# Designing a minibinder against a Burkholderia aldolase

The target is the putative 4-hydroxy-4-methyl-2-oxoglutarate aldolase from Burkholderia multivorans.

Target sequence: MTFATTDLCDAHEDKLAAGTLRVLQPALRPYGGAARFAGPAATLKVFEDNTLVRAALEQDGGGRVLVVDGGASLRCALVGGNLGALAEKNGWAGIVVHGCVRDAAELRECKVGVLALATHPRKSDKRGAGERDVPVTVLGTRIAPGEWIYADDDGVLVSATSLT

Starting binder: GGRMTREEFIAKLREYAEEWKDRAPQVAEFYLSEAENPPDQLKEEFAPEGLESLREVGRMILEGLQ

This is the structural model for those sequences.
Amino acid sequence: MTFATTDLCDAHEDKLAAGTLRVLQPALRPYGGAARFAGPAATLKVFEDNTLVRAALEQDGGGRVLVVDGGASLRCALVGGNLGALAEKNGWAGIVVHGCVRDAAELRECKVGVLALATHPRKSDKRGAGERDVPVTVLGTRIAPGEWIYADDDGVLVSATSLT
Amino acid sequence: GGRMTREEFIAKLREYAEEWKDRAPQVAEFYLSEAENPPDQLKEEFAPEGLESLREVGRMILEGLQ
Repeated sequence: MTFATTDLCDAHEDKLAAGTLRVLQPALRPYGGAARFAGPAATLKVFEDNTLVRAALEQDGGGRVLVVDGGASLRCALVGGNLGALAEKNGWAGIVVHGCVRDAAELRECKVGVLALATHPRKSDKRGAGERDVPVTVLGTRIAPGEWIYADDDGVLVSATSLT
Repeated sequence: GGRMTREEFIAKLREYAEEWKDRAPQVAEFYLSEAENPPDQLKEEFAPEGLESLREVGRMILEGLQ
């Protein structure tokens, strides 16, 4: 089933007004090989440590979108080429990073969505810190586990329920 | 430069939110959200580099609105 974020906004003005459909602020950039992706959110809250990101992507994605709230840190990358390849291999629809990625050329080759604030060439720590399956915030928008992400070239939507 | 406490870091973000609330509420919302939901793993004394990163993200939001 194909969607467009523009069509979803036009069709659901009542949900936009109620706050059950939200548009992320326009600061995420595409790095992955899929320009359009959607799925229910799996959430992580981490800071400059990607242990939990790898652990999540090693699991079957089941068409989910991994939302990594990295606290908007621009000091290191949470996702690189190997994790992009892992996401594709394990059936994730995409990764949304409130933080940075690296290996942009390799990520572009992976058939998954990857959105992030910027690139950074330095890797993150691997100390096992963070929380999974908690509400997170991305660019000022709260995203709870299981909420639906819809992303394309025009933007990123978060919906309390599936719209497709 | 220097160091600041977690409380000073959060207070600075609330100042930024107040600064922007009338000019670009979307930027203010970002700062307020980060002040209310800081990463639990941040060290007790925050480096100013973390605050500068958040100011850069605020600028990215503003740039995308134009």

All structures and outcomes here are computed predictions, plausible but not confirmed by measurement.

## Round 1: Arg23→Val and Gln26→Glu

What happens when the binder loses a positive charge in helix 1 and gains a negative one in helix 2?

Result: Computed binding holds steady, and the starting design remains the incumbent. Neither side chain at position 23 keeps a steady hold on the target, and Glu26 rests against target Gln25 just as glutamine does.

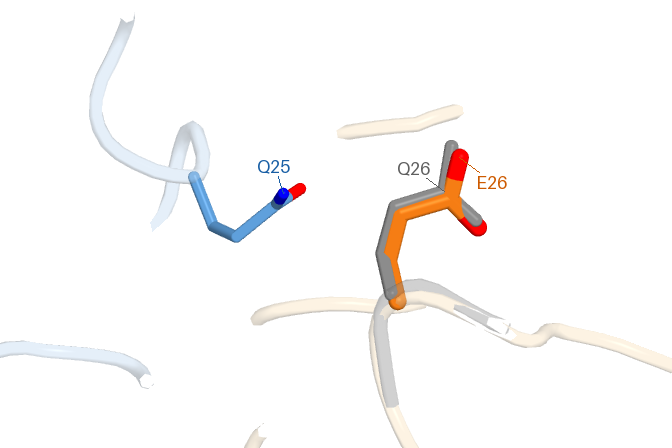
Gln26→Glu, with the old side chain in gray, the new one in orange and target Gln25 in blue. The close-ups each come from a single predicted structure, whose polar contacts are dashed; a bond that most other predictions lack is treated as absent in the text.

## Round 2: Glu29→Leu

How does a hydrophobic side chain fare at this helix 2 position?

Result: The predicted effect is neutral, so Glu29 stays. Both residues only graze target Gly140, which probably leaves leucine little surface to bury.

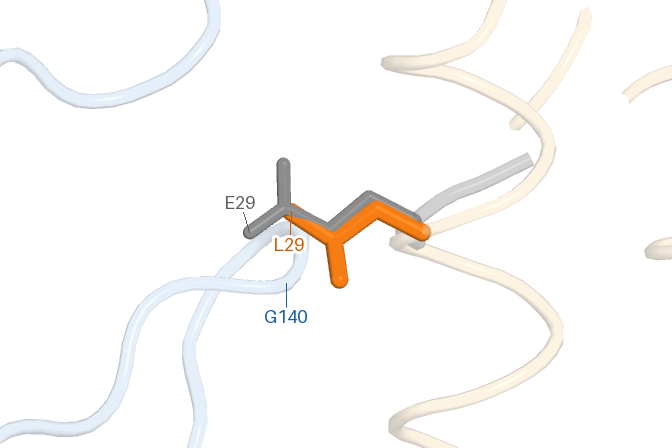
Glu29→Leu beside target Gly140.

## Round 3: Gln26→Glu

What does this helix 2 swap do alone?

Result: Predicted affinity increases slightly, and Glu26 joins the incumbent. The acid lies against target Gln25 as the similarly shaped amide does, so the contacts do not explain the gain.

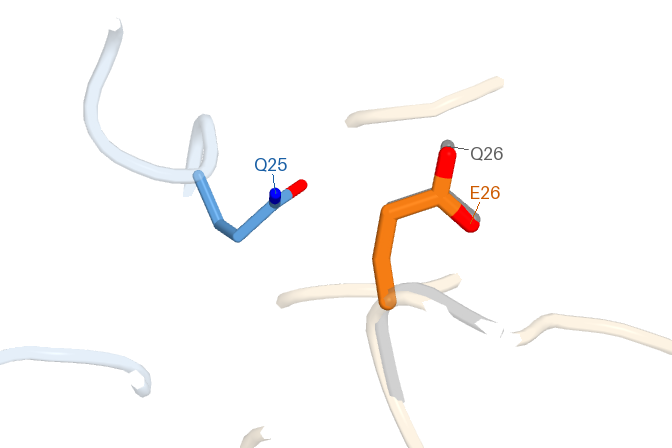
Gln26→Glu next to target Gln25.

## Round 4: Gln41→Val

What follows from a small, branched side chain in the binder's loop?

Result: The modelled interface rates about the same, and Gln41 is kept. Glutamine leans on target Ala129 and valine on target Phe47, apparently an even trade.

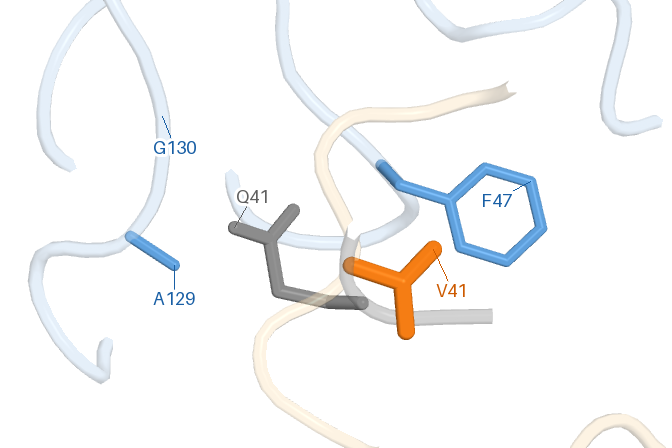
Gln41→Val with target Phe47, Ala129 and Gly130.

## Round 5: Ser33→Thr

Does an extra methyl group matter here in helix 2?

Result: Predicted affinity hardly moves, so Ser33 stays. Serine hydrogen-bonds to target Thr137 and touches Gly140. Threonine touches both without the hydrogen bond, suggesting that the bond is replaceable.

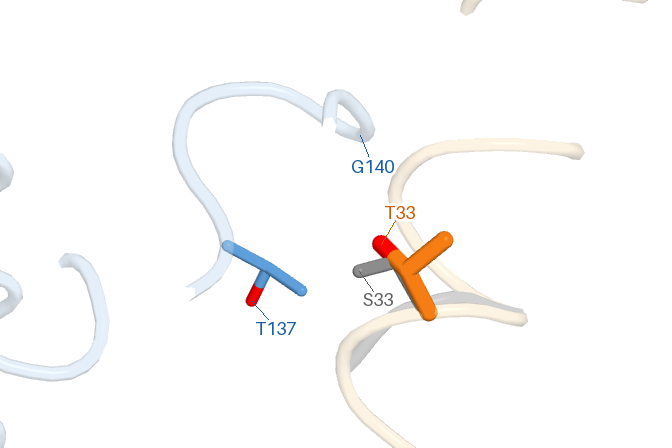
Ser33→Thr with target Thr137 and Gly140.

## Round 6: Met60→Tyr

What does an aromatic ring do at this helix 3 position?

Result: Computed binding stays level, and the swap is dropped. Tyrosine settles against target Leu74 and Leu117, which methionine only brushes, yet the closer contact brings no clear advantage.

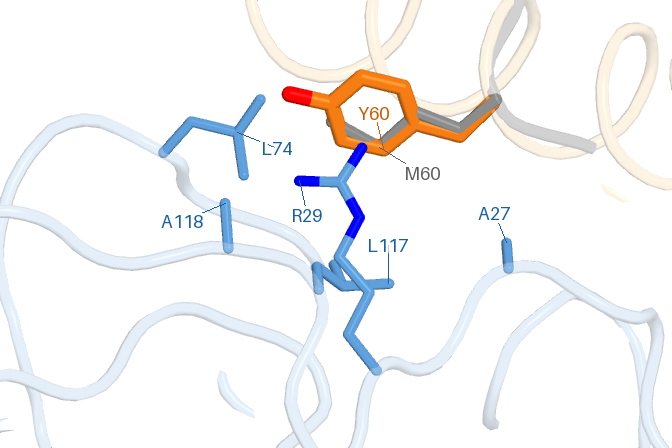
Met60→Tyr among target Ala27, Leu74, Leu117 and Ala118.

## Round 7: Glu34→Lys

How does the design respond to a charge reversal in helix 2?

Result: The modelled interface deteriorates, so Glu34 stays. Glutamate skims target Gly71, His98 and Thr137, whereas lysine hydrogen-bonds to the Gly71 backbone. Meanwhile, binder Ser33 leaves target Thr137 and Gly140, and binder Asn37 loses its backbone hydrogen bond to target Lys45. These losses may outweigh the gains.

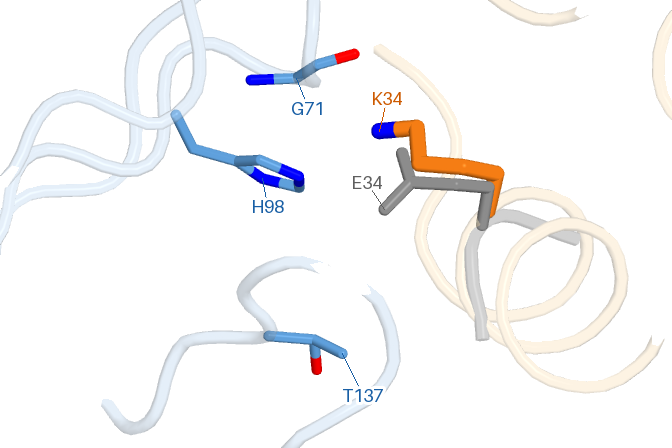
Glu34→Lys with target Gly71, His98 and Thr137.

## Round 8: Phe46→Gln

What happens when an amide replaces an aromatic ring in helix 3?

Result: Computed binding goes up, and Gln46 enters the incumbent. Phenylalanine lies against target Arg75, while glutamine meets target Phe47 and hydrogen-bonds to Glu48. A polar side chain probably suits this charged neighborhood better. Binder Met60 also gains contact with target Leu117.

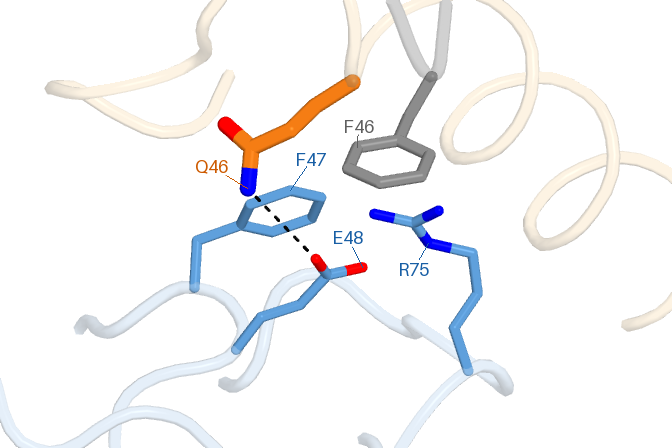
Phe46→Gln with target Phe47, Glu48 and Arg75.

## Round 9: Glu26→Gln

Does restoring the original amide in helix 2 change anything?

Result: The predicted effect is negligible, and Glu26 is retained. Either residue touches target Gln25, so any preference for the acid appears marginal.

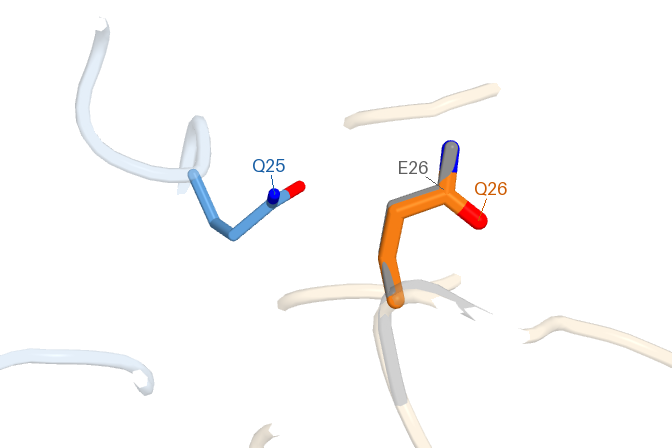
Glu26→Gln beside target Gln25.

## Round 10: Pro39→Ile

How does isoleucine compare with proline in the binder's loop?

Result: Predicted affinity decreases sharply, and Pro39 stays. Proline sits against target Phe47, but with isoleucine the binder cannot be placed reliably. Proline's ring restricts the backbone and may hold the loop in a shape that fits.

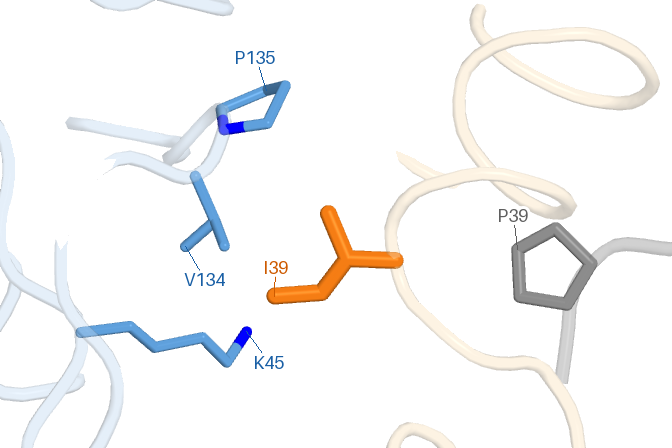
Pro39→Ile, with the old binder overlaid on the new pose near target Lys45, Val134 and Pro135.

## Round 11: Pro38→Glu

What about an acid in place of the neighboring proline?

Result: The predicted effect is strongly negative, so Pro38 is kept. Its backbone hydrogen-bonds to target Lys45, whereas the variant finds no dependable binding position. Lost rigidity is a plausible cause, though the added charge could contribute.

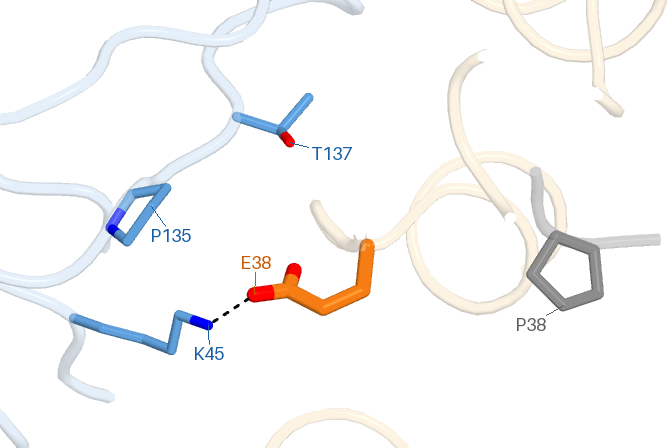
Pro38→Glu, with the old binder overlaid on the new pose near target Lys45, Pro135 and Thr137.

## Round 12: Ser53→Asp

What comes of exchanging a hydroxyl for a carboxylate in helix 3?

Result: Computed binding goes down steeply, and Ser53 stays. Serine nestles against target Ser73 and Leu74, hydrogen-bonding to the Leu74 backbone. With aspartate, the binder's placement becomes uncertain, perhaps because this close fit cannot accommodate a larger, charged group.

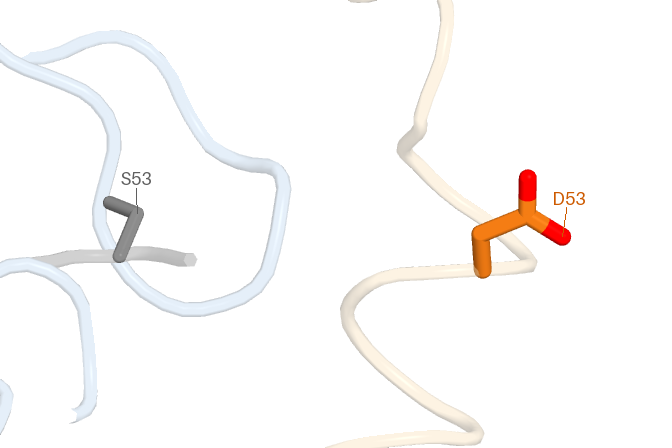
Ser53→Asp, with the old binder overlaid on the new pose and no target residue near enough to draw.

## Round 13: Arg23→Val and Gly50→Gln

How does valine in helix 1 combine with a new side chain in helix 3?

Result: The modelled interface improves, and both swaps are carried forward. Position 23 still lacks steady target contact. Where glycine scarcely reaches target Phe47, Gln50 rests on it and hydrogen-bonds to the backbone of target Gly71. This may explain the gain, but neither swap is tested alone.

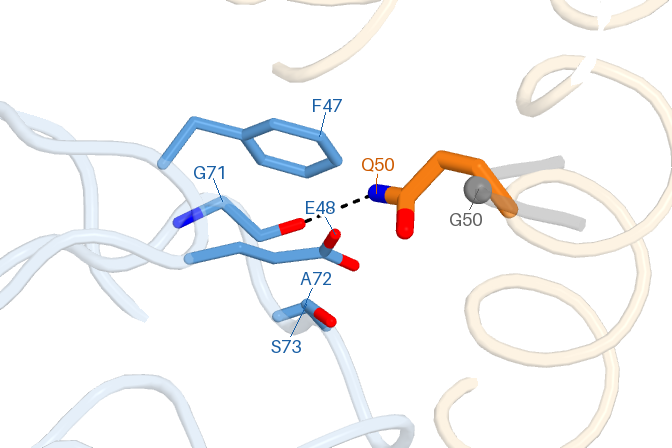
Gly50→Gln with target Phe47, Glu48, Gly71, Ala72 and Ser73.

## Round 14: Ser53→Glu and Glu56→Met

What happens when helix 3 gains an acid at one position and loses one a turn later?

Result: Predicted affinity decreases greatly, and neither swap is kept. Met56 touches target Leu74 as glutamate does. Glu53 preserves the bond to the Leu74 backbone and forms a salt bridge with target Arg75, but sits near the like-charged target Glu48, while binder Glu49 loses its own bridge to Arg75. Poor tolerance of acids at position 53 would fit round 12, though Met56 may share the blame.

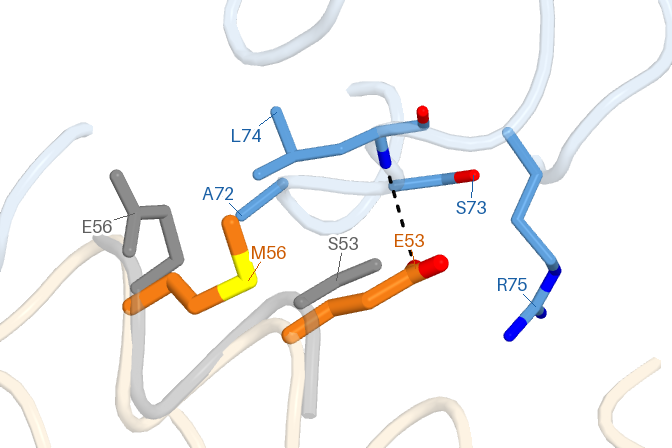
Ser53→Glu and Glu56→Met with target Ala72, Ser73, Leu74 and Arg75.

## Round 15: Gln46→Phe

How does the original ring fare now that Gln50 is nearby in helix 3?

Result: Computed binding goes down, so Gln46 stays. Glutamine now only brushes target Phe47, Glu48 and Arg75, but phenylalanine makes no lasting contact, and binder Leu42 loses touch with target Phe47. This agrees with round 8.

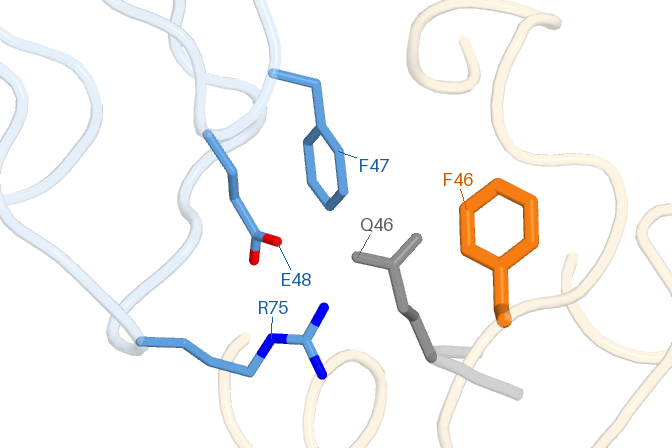
Gln46→Phe near target Phe47, Glu48 and Arg75.

## Round 16: Gln46→Asp

What does a short acid do at the same position?

Result: Predicted affinity is essentially unchanged, and the incumbent stands. Aspartate replaces glutamine's light contacts with a salt bridge to target Arg75. Polarity may matter more here than any particular bond.

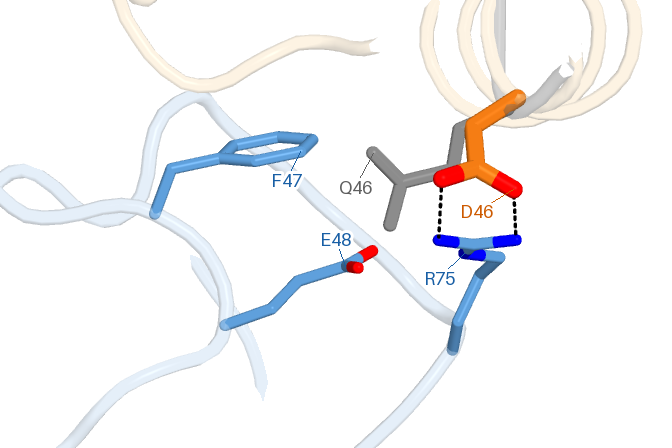
Gln46→Asp near target Phe47, Glu48 and Arg75.

## Round 17: Glu34→Ser

Does a small, uncharged residue make a difference here in helix 2?

Result: The modelled interface is about as good as before, and Glu34 remains. Serine gives up glutamate's faint contacts with target Gly71, His98 and Thr137, suggesting that they contribute little.

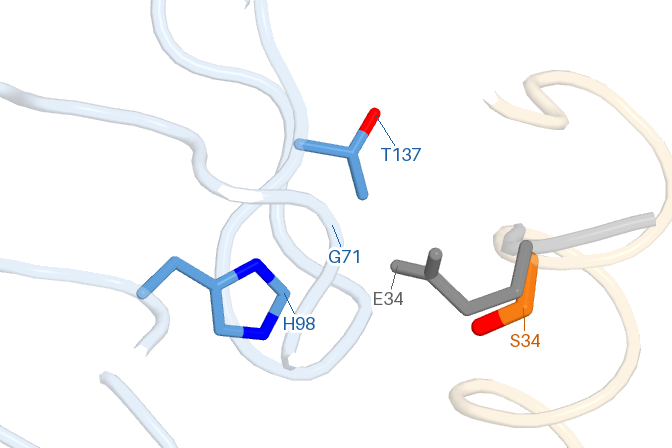
Glu34→Ser with target Gly71, His98 and Thr137.

## Round 18: Gln50→Phe

How does a ring compare with the amide at this helix 3 position?

Result: Computed binding is much the same, so Gln50 stays. Phenylalanine loses the hydrogen bond to target Gly71 but lies against Phe47 and Ser73, while binder Leu54 and Val57 reach target Ala72. The added packing may offset the lost bond.

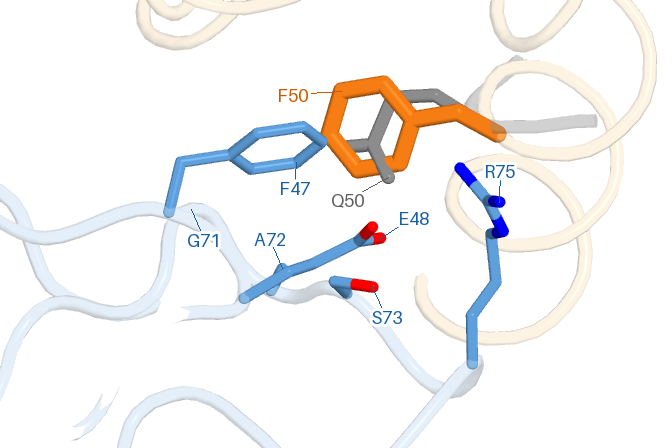
Gln50→Phe with target Phe47, Gly71, Ala72 and Ser73.

## Round 19: Glu34→Gln

What if this helix 2 residue keeps its size but loses its charge?

Result: The predicted effect is neutral, and the swap is set aside. Like glutamate, glutamine only skims target Gly71 and His98, so the negative charge seems dispensable.

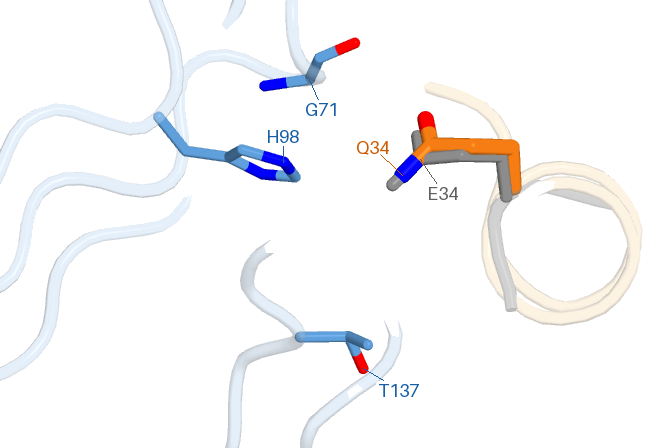
Glu34→Gln with target Gly71, His98 and Thr137.

## The final design

The best design comes from round 13 and carries Arg23→Val, Gln26→Glu, Phe46→Gln and Gly50→Gln. Its predicted binding is far better than the starting design's, and its interface is modelled with confidence.

Final sequence: GGRMTREEFIAKLREYAEEWKDVAPEVAEFYLSEAENPPDQLKEEQAPEQLESLREVGRMILEGLQ

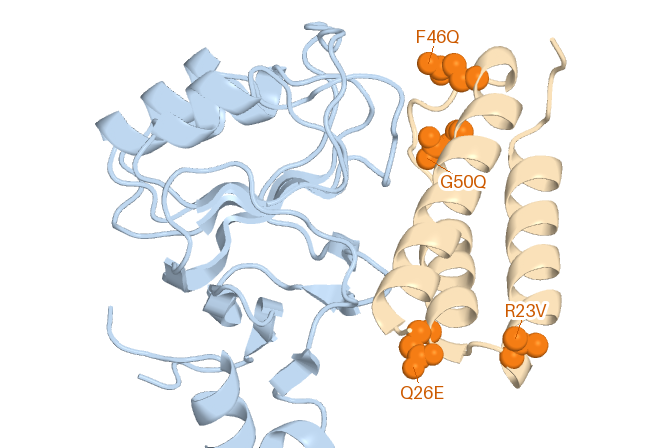
The final complex, with the target in pale blue, the binder in pale orange and the changed side chains as orange spheres.

## What this target wants from a binder

The predictions favor a binder that surrounds target Phe47 with Pro39, Leu42 and a substantial side chain at position 50, where glutamine and phenylalanine serve about equally. They also favor proline at binder position 38, a polar residue such as glutamine or aspartate at 46, and a small serine at 53 against the backbone of target Leu74.

Hydrophobic residues extend the modelled interface: binder Phe30 meets target Ala72 and Leu139, Val57 meets target Leu74 and Leu117, Ile61 meets target Gln25 and Leu139, and Leu65 meets target Pro26. Binder Glu49 pairs with target Arg75, and the binder's Asn37 backbone bonds to target Lys45. None of these positions is varied, so their importance is inferred from contacts alone.

Binder positions 26, 29, 33, 41 and 60 respond little to the swaps tried, and 34 accepts acidic or neutral polar residues. The predictions argue against replacing either loop proline, and against lysine at 34, phenylalanine at 46 or an acid at 53.